Side-chain replacements in a minibinder directed at a glycoprotein

The site on this glycoprotein poses a mixed chemical problem: a β-strand offers backbone hydrogen bonds amid aliphatic, aromatic and acidic side chains, so a partner must cover nonpolar surface without stranding polar groups away from water. All structures and outcomes here are computed, and none is measured in a laboratory.

Target sequence: MKRVLILALLPFSIVAKEYMPLLISSGSMNNKPAISLYFGDNSERDYFEFTMHCNLFDSPDGPDFTIYDDGAPAINLTHHKNGTYFPNSSKFGTHTNLKLSVNKEKKQVIFNIGGTVLDVEKQKLIEIGPHDVALSKSQWGEVKKHCSVK

Starting binder, 66 residues: MEEVEIKIKIGDQEYEIEVELYLDEDGVLYVDVIFDSLEDMPEEVLQEIKPELVRLALRWRRRSRR

In silico complex, binder last:
């Protein structure tokens, strides 16, 4: 009997997948200026939308901060999958987590996004992430530019 | 940087929106909906626009990457 060390079963893709945004749009959330980041596996059938109020960019600590949505909806995470919308719902106790950080080596701003969404049909919470969405320095600048109009 | 008129059909209704589109060097699509084109749109129409914008972004990304 020989012992086979299966290094080929250790996929290099176990490292958390880093998303690039697919779409960045301006808008509003609860009548306040906001931006939305759309990300996922480049599929119109399966993607996430993360939305945050523009005033969160006024943090004196810069990108190195953590925000939790404790029922004050400054951030929002939703999931679109195969034509079904999985919303954020404070009534059902969903939450959204955001941690912004800077990767100085890659010159990126990292949005670590996660939380829960509601399966409305089954009335159950679904855990999402956390996922890293990496913005280049210029993309971060465009996000701040979109938020400069109040 | 392109200004594009997009026609979106939701149910039996057809809506026309104007957007400014910009694709950066990394293939990220930026979409600014021109405010005047959203005037008087119902909220449910606005929510249906988002999936169509994602579909557009995916088409543009594929064209830019082959």
């Amino acid at each position: 009997m020989k012992r086979v060390l299966i290094l080929a079963l250790l996929p290099f893709s176990i490292v958390a997948k880093e998303y690039m945004p697919l779409l960045i749009s301006s808008g509003s959330m609860n009548n306040k200026p906001a931006i939305s980041l759309y990300f996922g596996d480049n599929s119109e059938r399966d993607y996430f939308e993360f939305t945050m109020h523009c005033n969160l960019f006024d943090s004196p600590d810069g990108p190195d901060f953590t925000i939790y949505d404790d029922g004050a909806p400054a951030i929002n995470l939703t999931h679109h999958k195969n034509g079904t919308y999985f919303p954020n719902s404070s009534k059902f106790g969903t939450h959204t987590n955001l941690k912004l950080s800077v990767n100085k080596e890659k010159k990126q701003v990292i949005f670590n996004i996660g939380g829960t969404v509601l399966d409305v049909e089954k009335q159950k919470l679904i855990e999402i992430g956390p996922h890293d969405v990496a913005l280049s320095k210029s993309q971060w600048g465009e996000v701040k530019k979109h938020c400069s109009v109040k | 940087m392109e200004e594009v008129e997009i026609k979106i059909k939701i149910g039996d209704q057809e809506y026309e929106i104007e957007v400014e589109l910009y694709l950066d060097e990394d293939g990220v699509l930026y979409v600014d909906v021109i405010f005047d084109s959203l005037e008087d749109m119902p909220e449910e129409v606005l929510q249906e626009i988002k999936p169509e914008l994602v579909r557009l972004a995916l088409r543009w990304r594929r064209r830019s990457r082959r």

In the starting model, the binder's third strand pairs with the target backbone at Leu22 and Ile24, and its helix lies against target Tyr38 and Tyr47. Each step alters the best design so far.

Step 1 makes R61H in the binder helix, where Arg61 only grazes target Leu22. The variant's predicted affinity comes out far behind that of the start. It has no reliable placement, and so slight an original contact does not readily explain the loss.

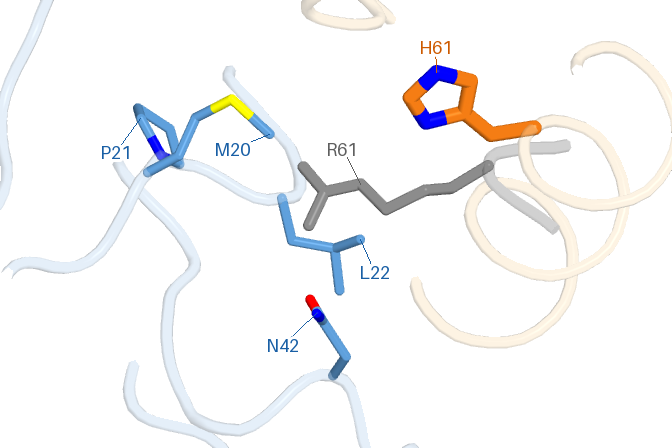
R61H overlaid on the earlier pose, with the old side chain gray, the new one orange, and target Met20, Pro21, Leu22 and Asn42 blue. Here and below, any dashes link polar atoms that lie close in one sampled model; the discussion ignores those that don't recur across predictions.

Step 2 makes D24N+V54L+L58I+R61K. Binder Asp24, in the second strand, hydrogen-bonds to target Gln139; on the helix, Val54 rests on target Tyr38 and Tyr47, Leu58 meets target Ser43 and Glu44, and Arg61 brushes target Leu22. In predicted binding, the advantage goes to the start by a wide margin. The complex becomes uncertain although each replacement is conservative, and none can be blamed individually.

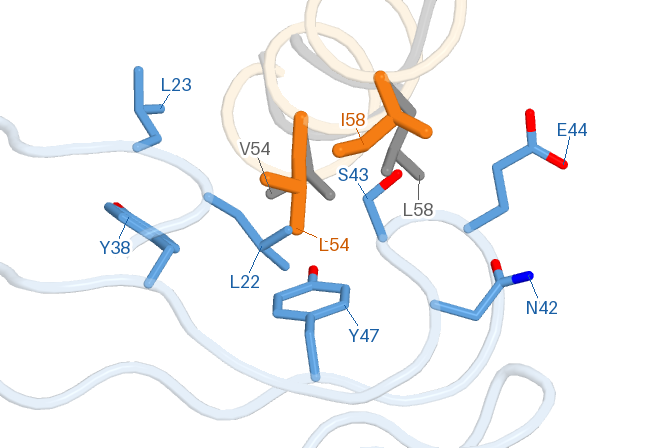
V54L and L58I, with target residues including Tyr38, Ser43, Glu44 and Tyr47.

Step 3 makes K50W at a helix lysine that forms a salt bridge with target Glu49. The modeled interaction loses strength against the start. Trp50 cannot be placed with confidence, but a neutral indole cannot supply the charge pair, which probably contributes.

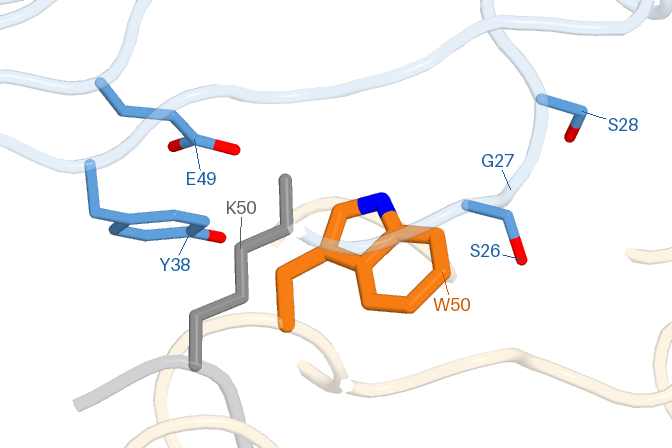
K50W, with target residues including Ser26, Tyr38 and Glu49.

Step 4 makes L29K+D32I+V54N+R55L. In the third strand, Leu29 pairs with the backbone of target Leu22 and Ile24 and contacts target Leu23, while Asp32 hydrogen-bonds to target Ser26 and His146. On the helix, Val54 sits on the two target tyrosines and Arg55 has no steady partner. The modeled complex suggests that the set greatly loosens binding. No dependable arrangement emerges; putting polar groups at two nonpolar contacts is a plausible cause, though not an isolated one.

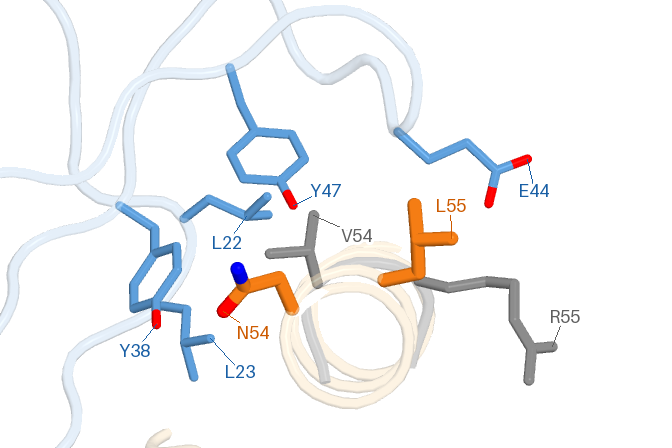
V54N and R55L overlaid on the earlier pose, with target Leu22, Leu23, Tyr38, Glu44 and Tyr47.

Step 5 makes V54P alone, at the valine facing target Tyr38 and Tyr47. The replacement decreases predicted affinity. The binder's position is unresolved, and proline, lacking a backbone amide hydrogen, may distort the helix where it meets those rings.

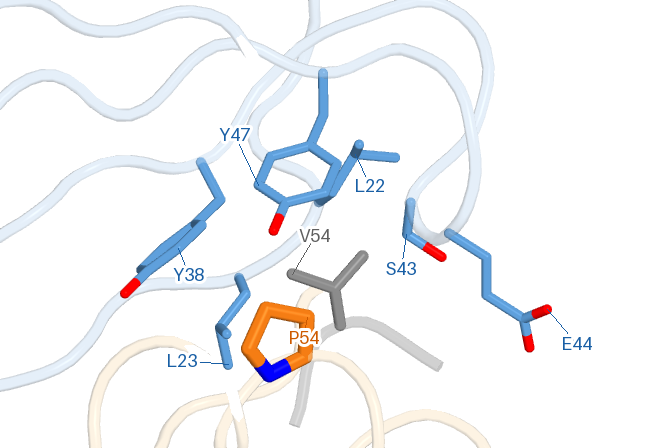
V54P, with target residues including Leu23, Tyr38 and Tyr47.

Step 6 makes P51I at a helix proline that lightly touches target Tyr47 and His80. The variant's predicted affinity comes out far ahead of the start's, and P51I is carried forward. Ile51 settles against target His80, and binder Tyr22, Tyr30 and Val54 gain contacts with target Glu142, His146 and Glu44, respectively. Isoleucine probably adds nonpolar surface while permitting a more regular helix.

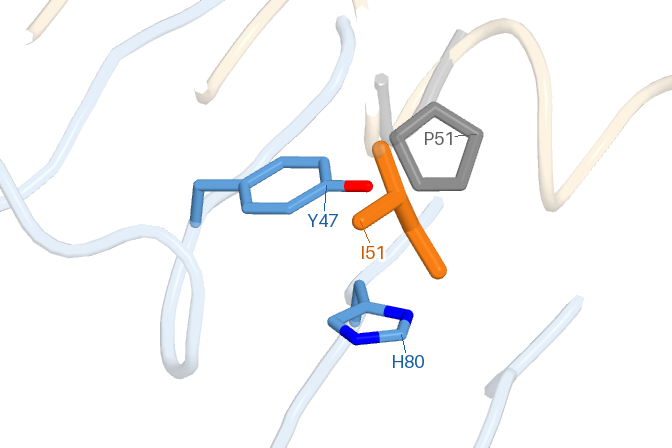
P51I, with target Tyr47 and His80.

Step 7 makes L53V at a helix leucine in marginal contact with target Leu23. In computed binding, the best design so far holds a large advantage. Val53 has no steady target contact. Binder Arg59 gains a salt bridge to target Glu44 and Arg61 a hydrogen bond to target Leu22, while binder Tyr22, Val31 and Lys50 lose packing against target Glu142, Ser25 and Glu49. These mixed shifts do not settle the cause; the shorter, β-branched valine may support the helix less well.

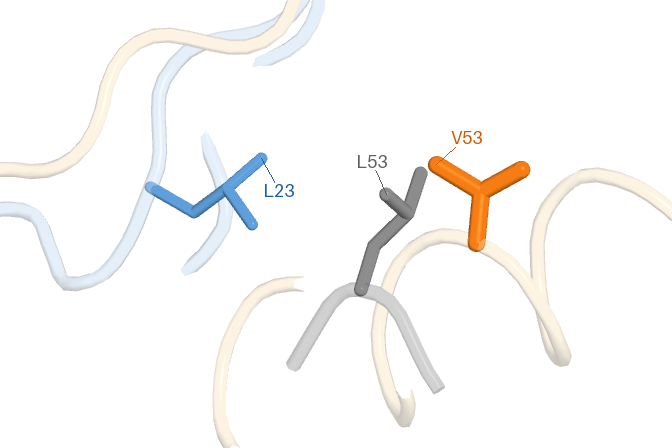
L53V, with target Leu23.

Step 8 makes D26E+D32S+Q47L+A57L. Binder Asp26, in a loop, hydrogen-bonds to target Gln139, and Asp32 to target Ser26 and His146; on the helix, Gln47 lies against target Tyr85 and Ala57 against target Leu22. The predicted interaction gains strength over the best design so far, and all four replacements are carried forward.

Leu47 keeps the contact with target Tyr85, whereas Glu26 only skims target Met20 and Gln139, Ser32 target Ser26 and His146, and Leu57 target Leu23. Binder Ile51 now reaches target Tyr85, and Leu58 reaches target Leu23 and Tyr47. Better nonpolar packing along the helix may explain the gain, but no single replacement can be credited. The packing lost in step 7 is lost here too, so it appears dispensable.

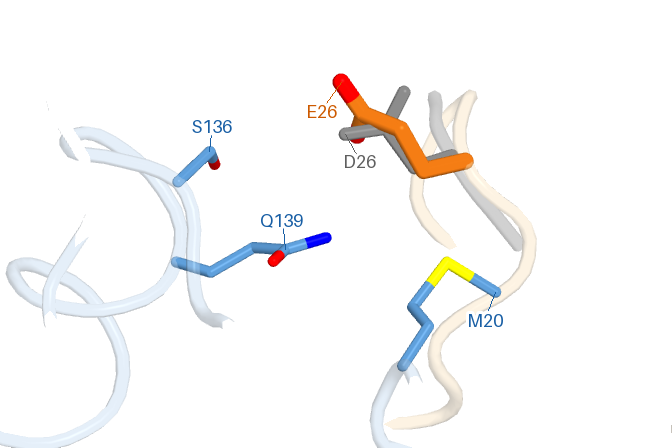
D26E, with target Met20, Ser136 and Gln139.

Step 9 makes R61H in this new background, where Arg61 lies against target Leu22 and hydrogen-bonds to its backbone and to target Asn42. The model suggests much looser binding. His61 scarcely reaches either residue, probably because it lacks arginine's length and array of hydrogen-bond donors. The same shortfall may underlie step 1, although the starting model does not show these bonds.

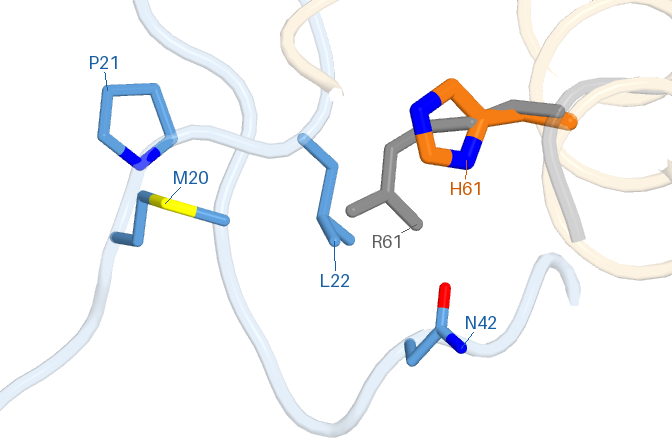
R61H, with target Met20, Pro21, Leu22 and Asn42.

Step 10 makes V33P at a third-strand valine with no persistent target contact. The replacement sharply decreases predicted affinity. The binding geometry is uncertain, and the effect is presumably indirect, with proline disturbing the strand that pairs with the target.

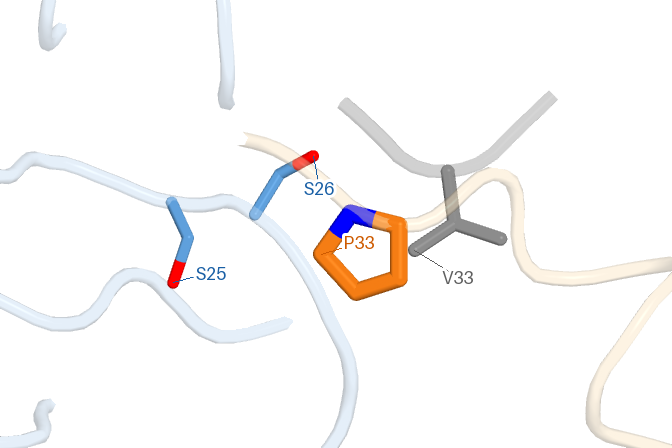
V33P overlaid on the earlier pose, with target Ser25 and Ser26.

Step 11 makes D24R at the aspartate that hydrogen-bonds to target Gln139. Set against the best design so far, predicted affinity comes out far behind. The model finds no trustworthy arrangement. Arginine is longer and donates hydrogen bonds where aspartate accepts them, so it probably cannot reproduce the contact.

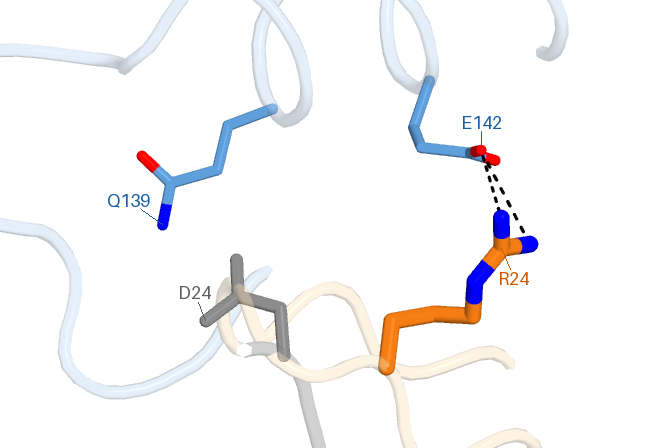
D24R, with target Gln139 and Glu142.

Step 12 makes V28R at a third-strand valine nestled against target Met20, Pro21 and Ile24. The advantage in predicted binding lies heavily with the best design so far. The new contacts cannot be assigned, but a long, charged side chain likely suits this nonpolar patch poorly.

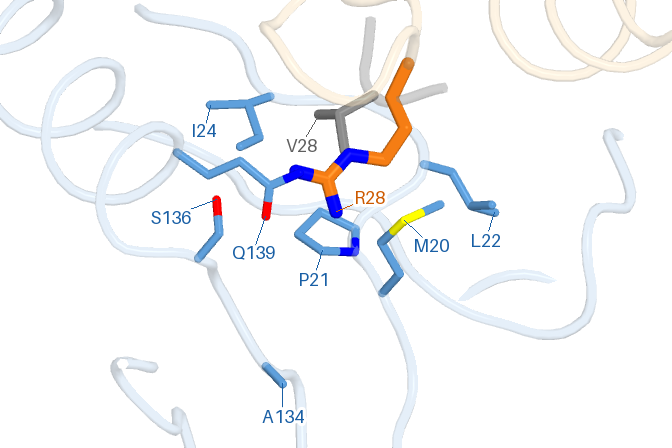
V28R overlaid on the earlier pose, with target residues including Met20, Pro21 and Ile24.

Step 13 makes E26V at the loop glutamate on the fringe of target Met20 and Gln139. The modeled interaction loses much of its strength. No settled complex results, and the faint original contacts do not explain why. The loop may prefer an acidic residue or accommodate β-branching poorly.

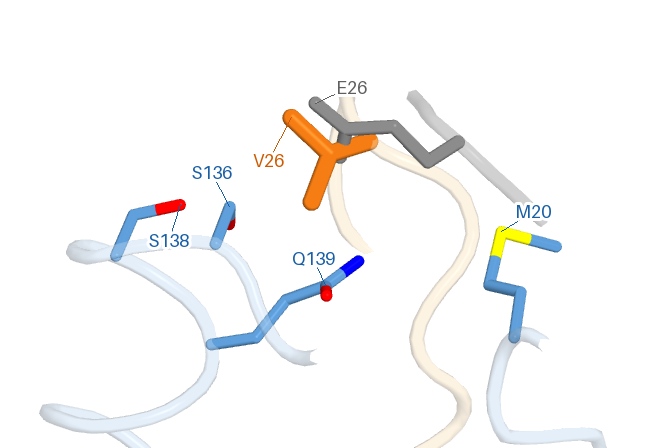
E26V overlaid on the earlier pose, with target Met20, Ser136, Ser138 and Gln139.

Step 14 makes K50N at the lysine still paired with target Glu49. The prediction is for far looser binding. The variant's placement is doubtful; asparagine, like tryptophan in step 3, is neutral, so both results point to a need for the positive charge.

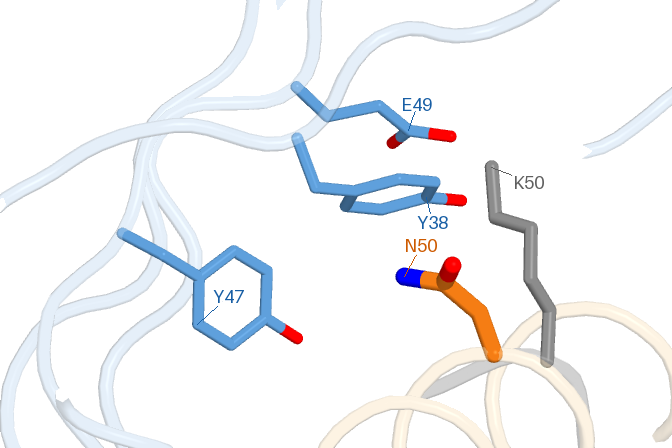
K50N overlaid on the earlier pose, with target Tyr38, Tyr47 and Glu49.

Step 15 makes Q13E at a second-strand glutamine without a steady target partner. The replacement leaves predicted affinity about the same and is not carried forward. Glu13 also makes no lasting contact, so its charge probably lies too far from the target to matter.

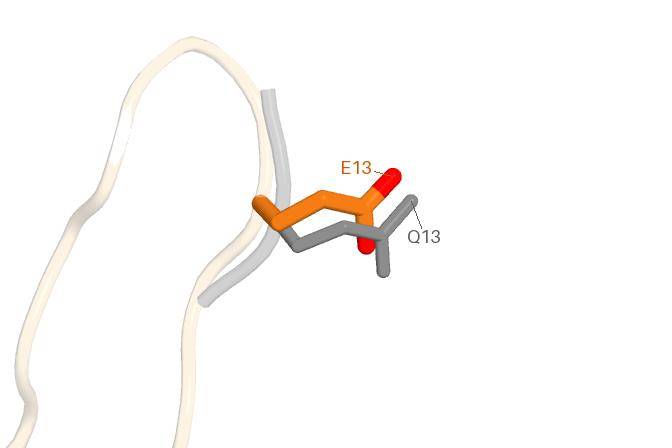
Q13E, with no target residue near enough to be drawn.

Step 16 makes E26T+Y30N+L47I+V54M. Binder Glu26 grazes target Met20 and Gln139, third-strand Tyr30 covers target Ile24 and Glu142, Leu47 meets target Tyr85, and Val54 sits among target Leu23, Tyr38 and Tyr47. Predicted affinity comes out far behind that of the best design so far. The binder has no well-defined position. Losing the aromatic ring or crowding position 54 could contribute, but the four effects cannot be separated.

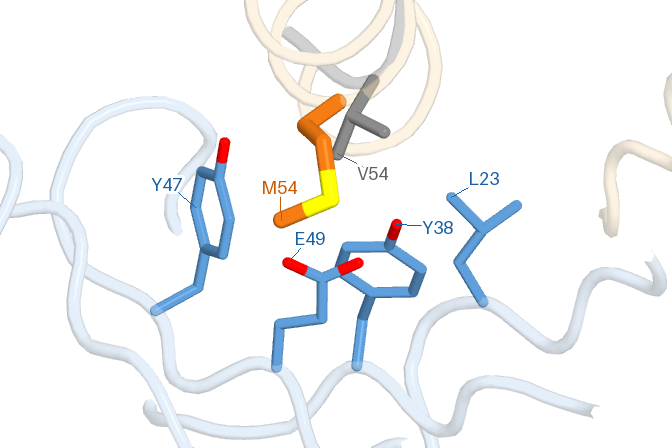
V54M overlaid on the earlier pose, with target Leu23, Tyr38, Tyr47 and Glu49.

The best design overall is that of step 8, carrying D26E+D32S+Q47L+P51I+A57L. Its interface is modeled with confidence, and its predicted binding is far better than that of the start.

Final sequence: MEEVEIKIKIGDQEYEIEVELYLDEEGVLYVSVIFDSLEDMPEEVLLEIKIELVRLLLRWRRRSRR

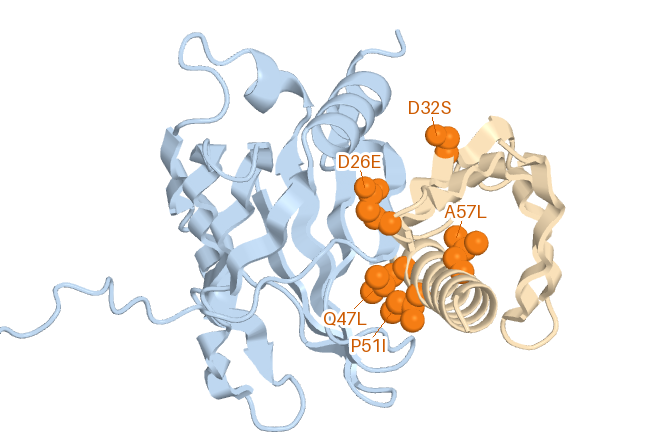
The whole final complex, with the target pale blue, the binder pale orange, and side chains that differ from the start as orange spheres.

The predictions favor a binder that pairs a strand with this target and lays a helix alongside. On the strand, binder Leu29 and Val31 bond to the backbone of target Leu22, Ile24 and Ser26, with a compact nonpolar residue at 28 and an aromatic ring at 30 covering the adjacent surface. On the helix, aliphatic residues at 47, 51, 54 and 58 meet target Tyr85, His80, Tyr38, Tyr47 and Leu23; isoleucine at 51 is the only gain traced to a single replacement.

Around this core, the predictions favor binder aspartate at 24 for target Gln139, an acidic residue at 26, lysine at 50 for target Glu49, and arginine at 61 for target Leu22 and Asn42. Binder Arg55, Arg59 and Arg62 gather at target Glu44, though none is tested alone. The predictions disfavor proline at binder positions 33, 51 and 54, valine at 26 and 53, arginine at 24 and 28, histidine at 61, and loss of the charge at 50.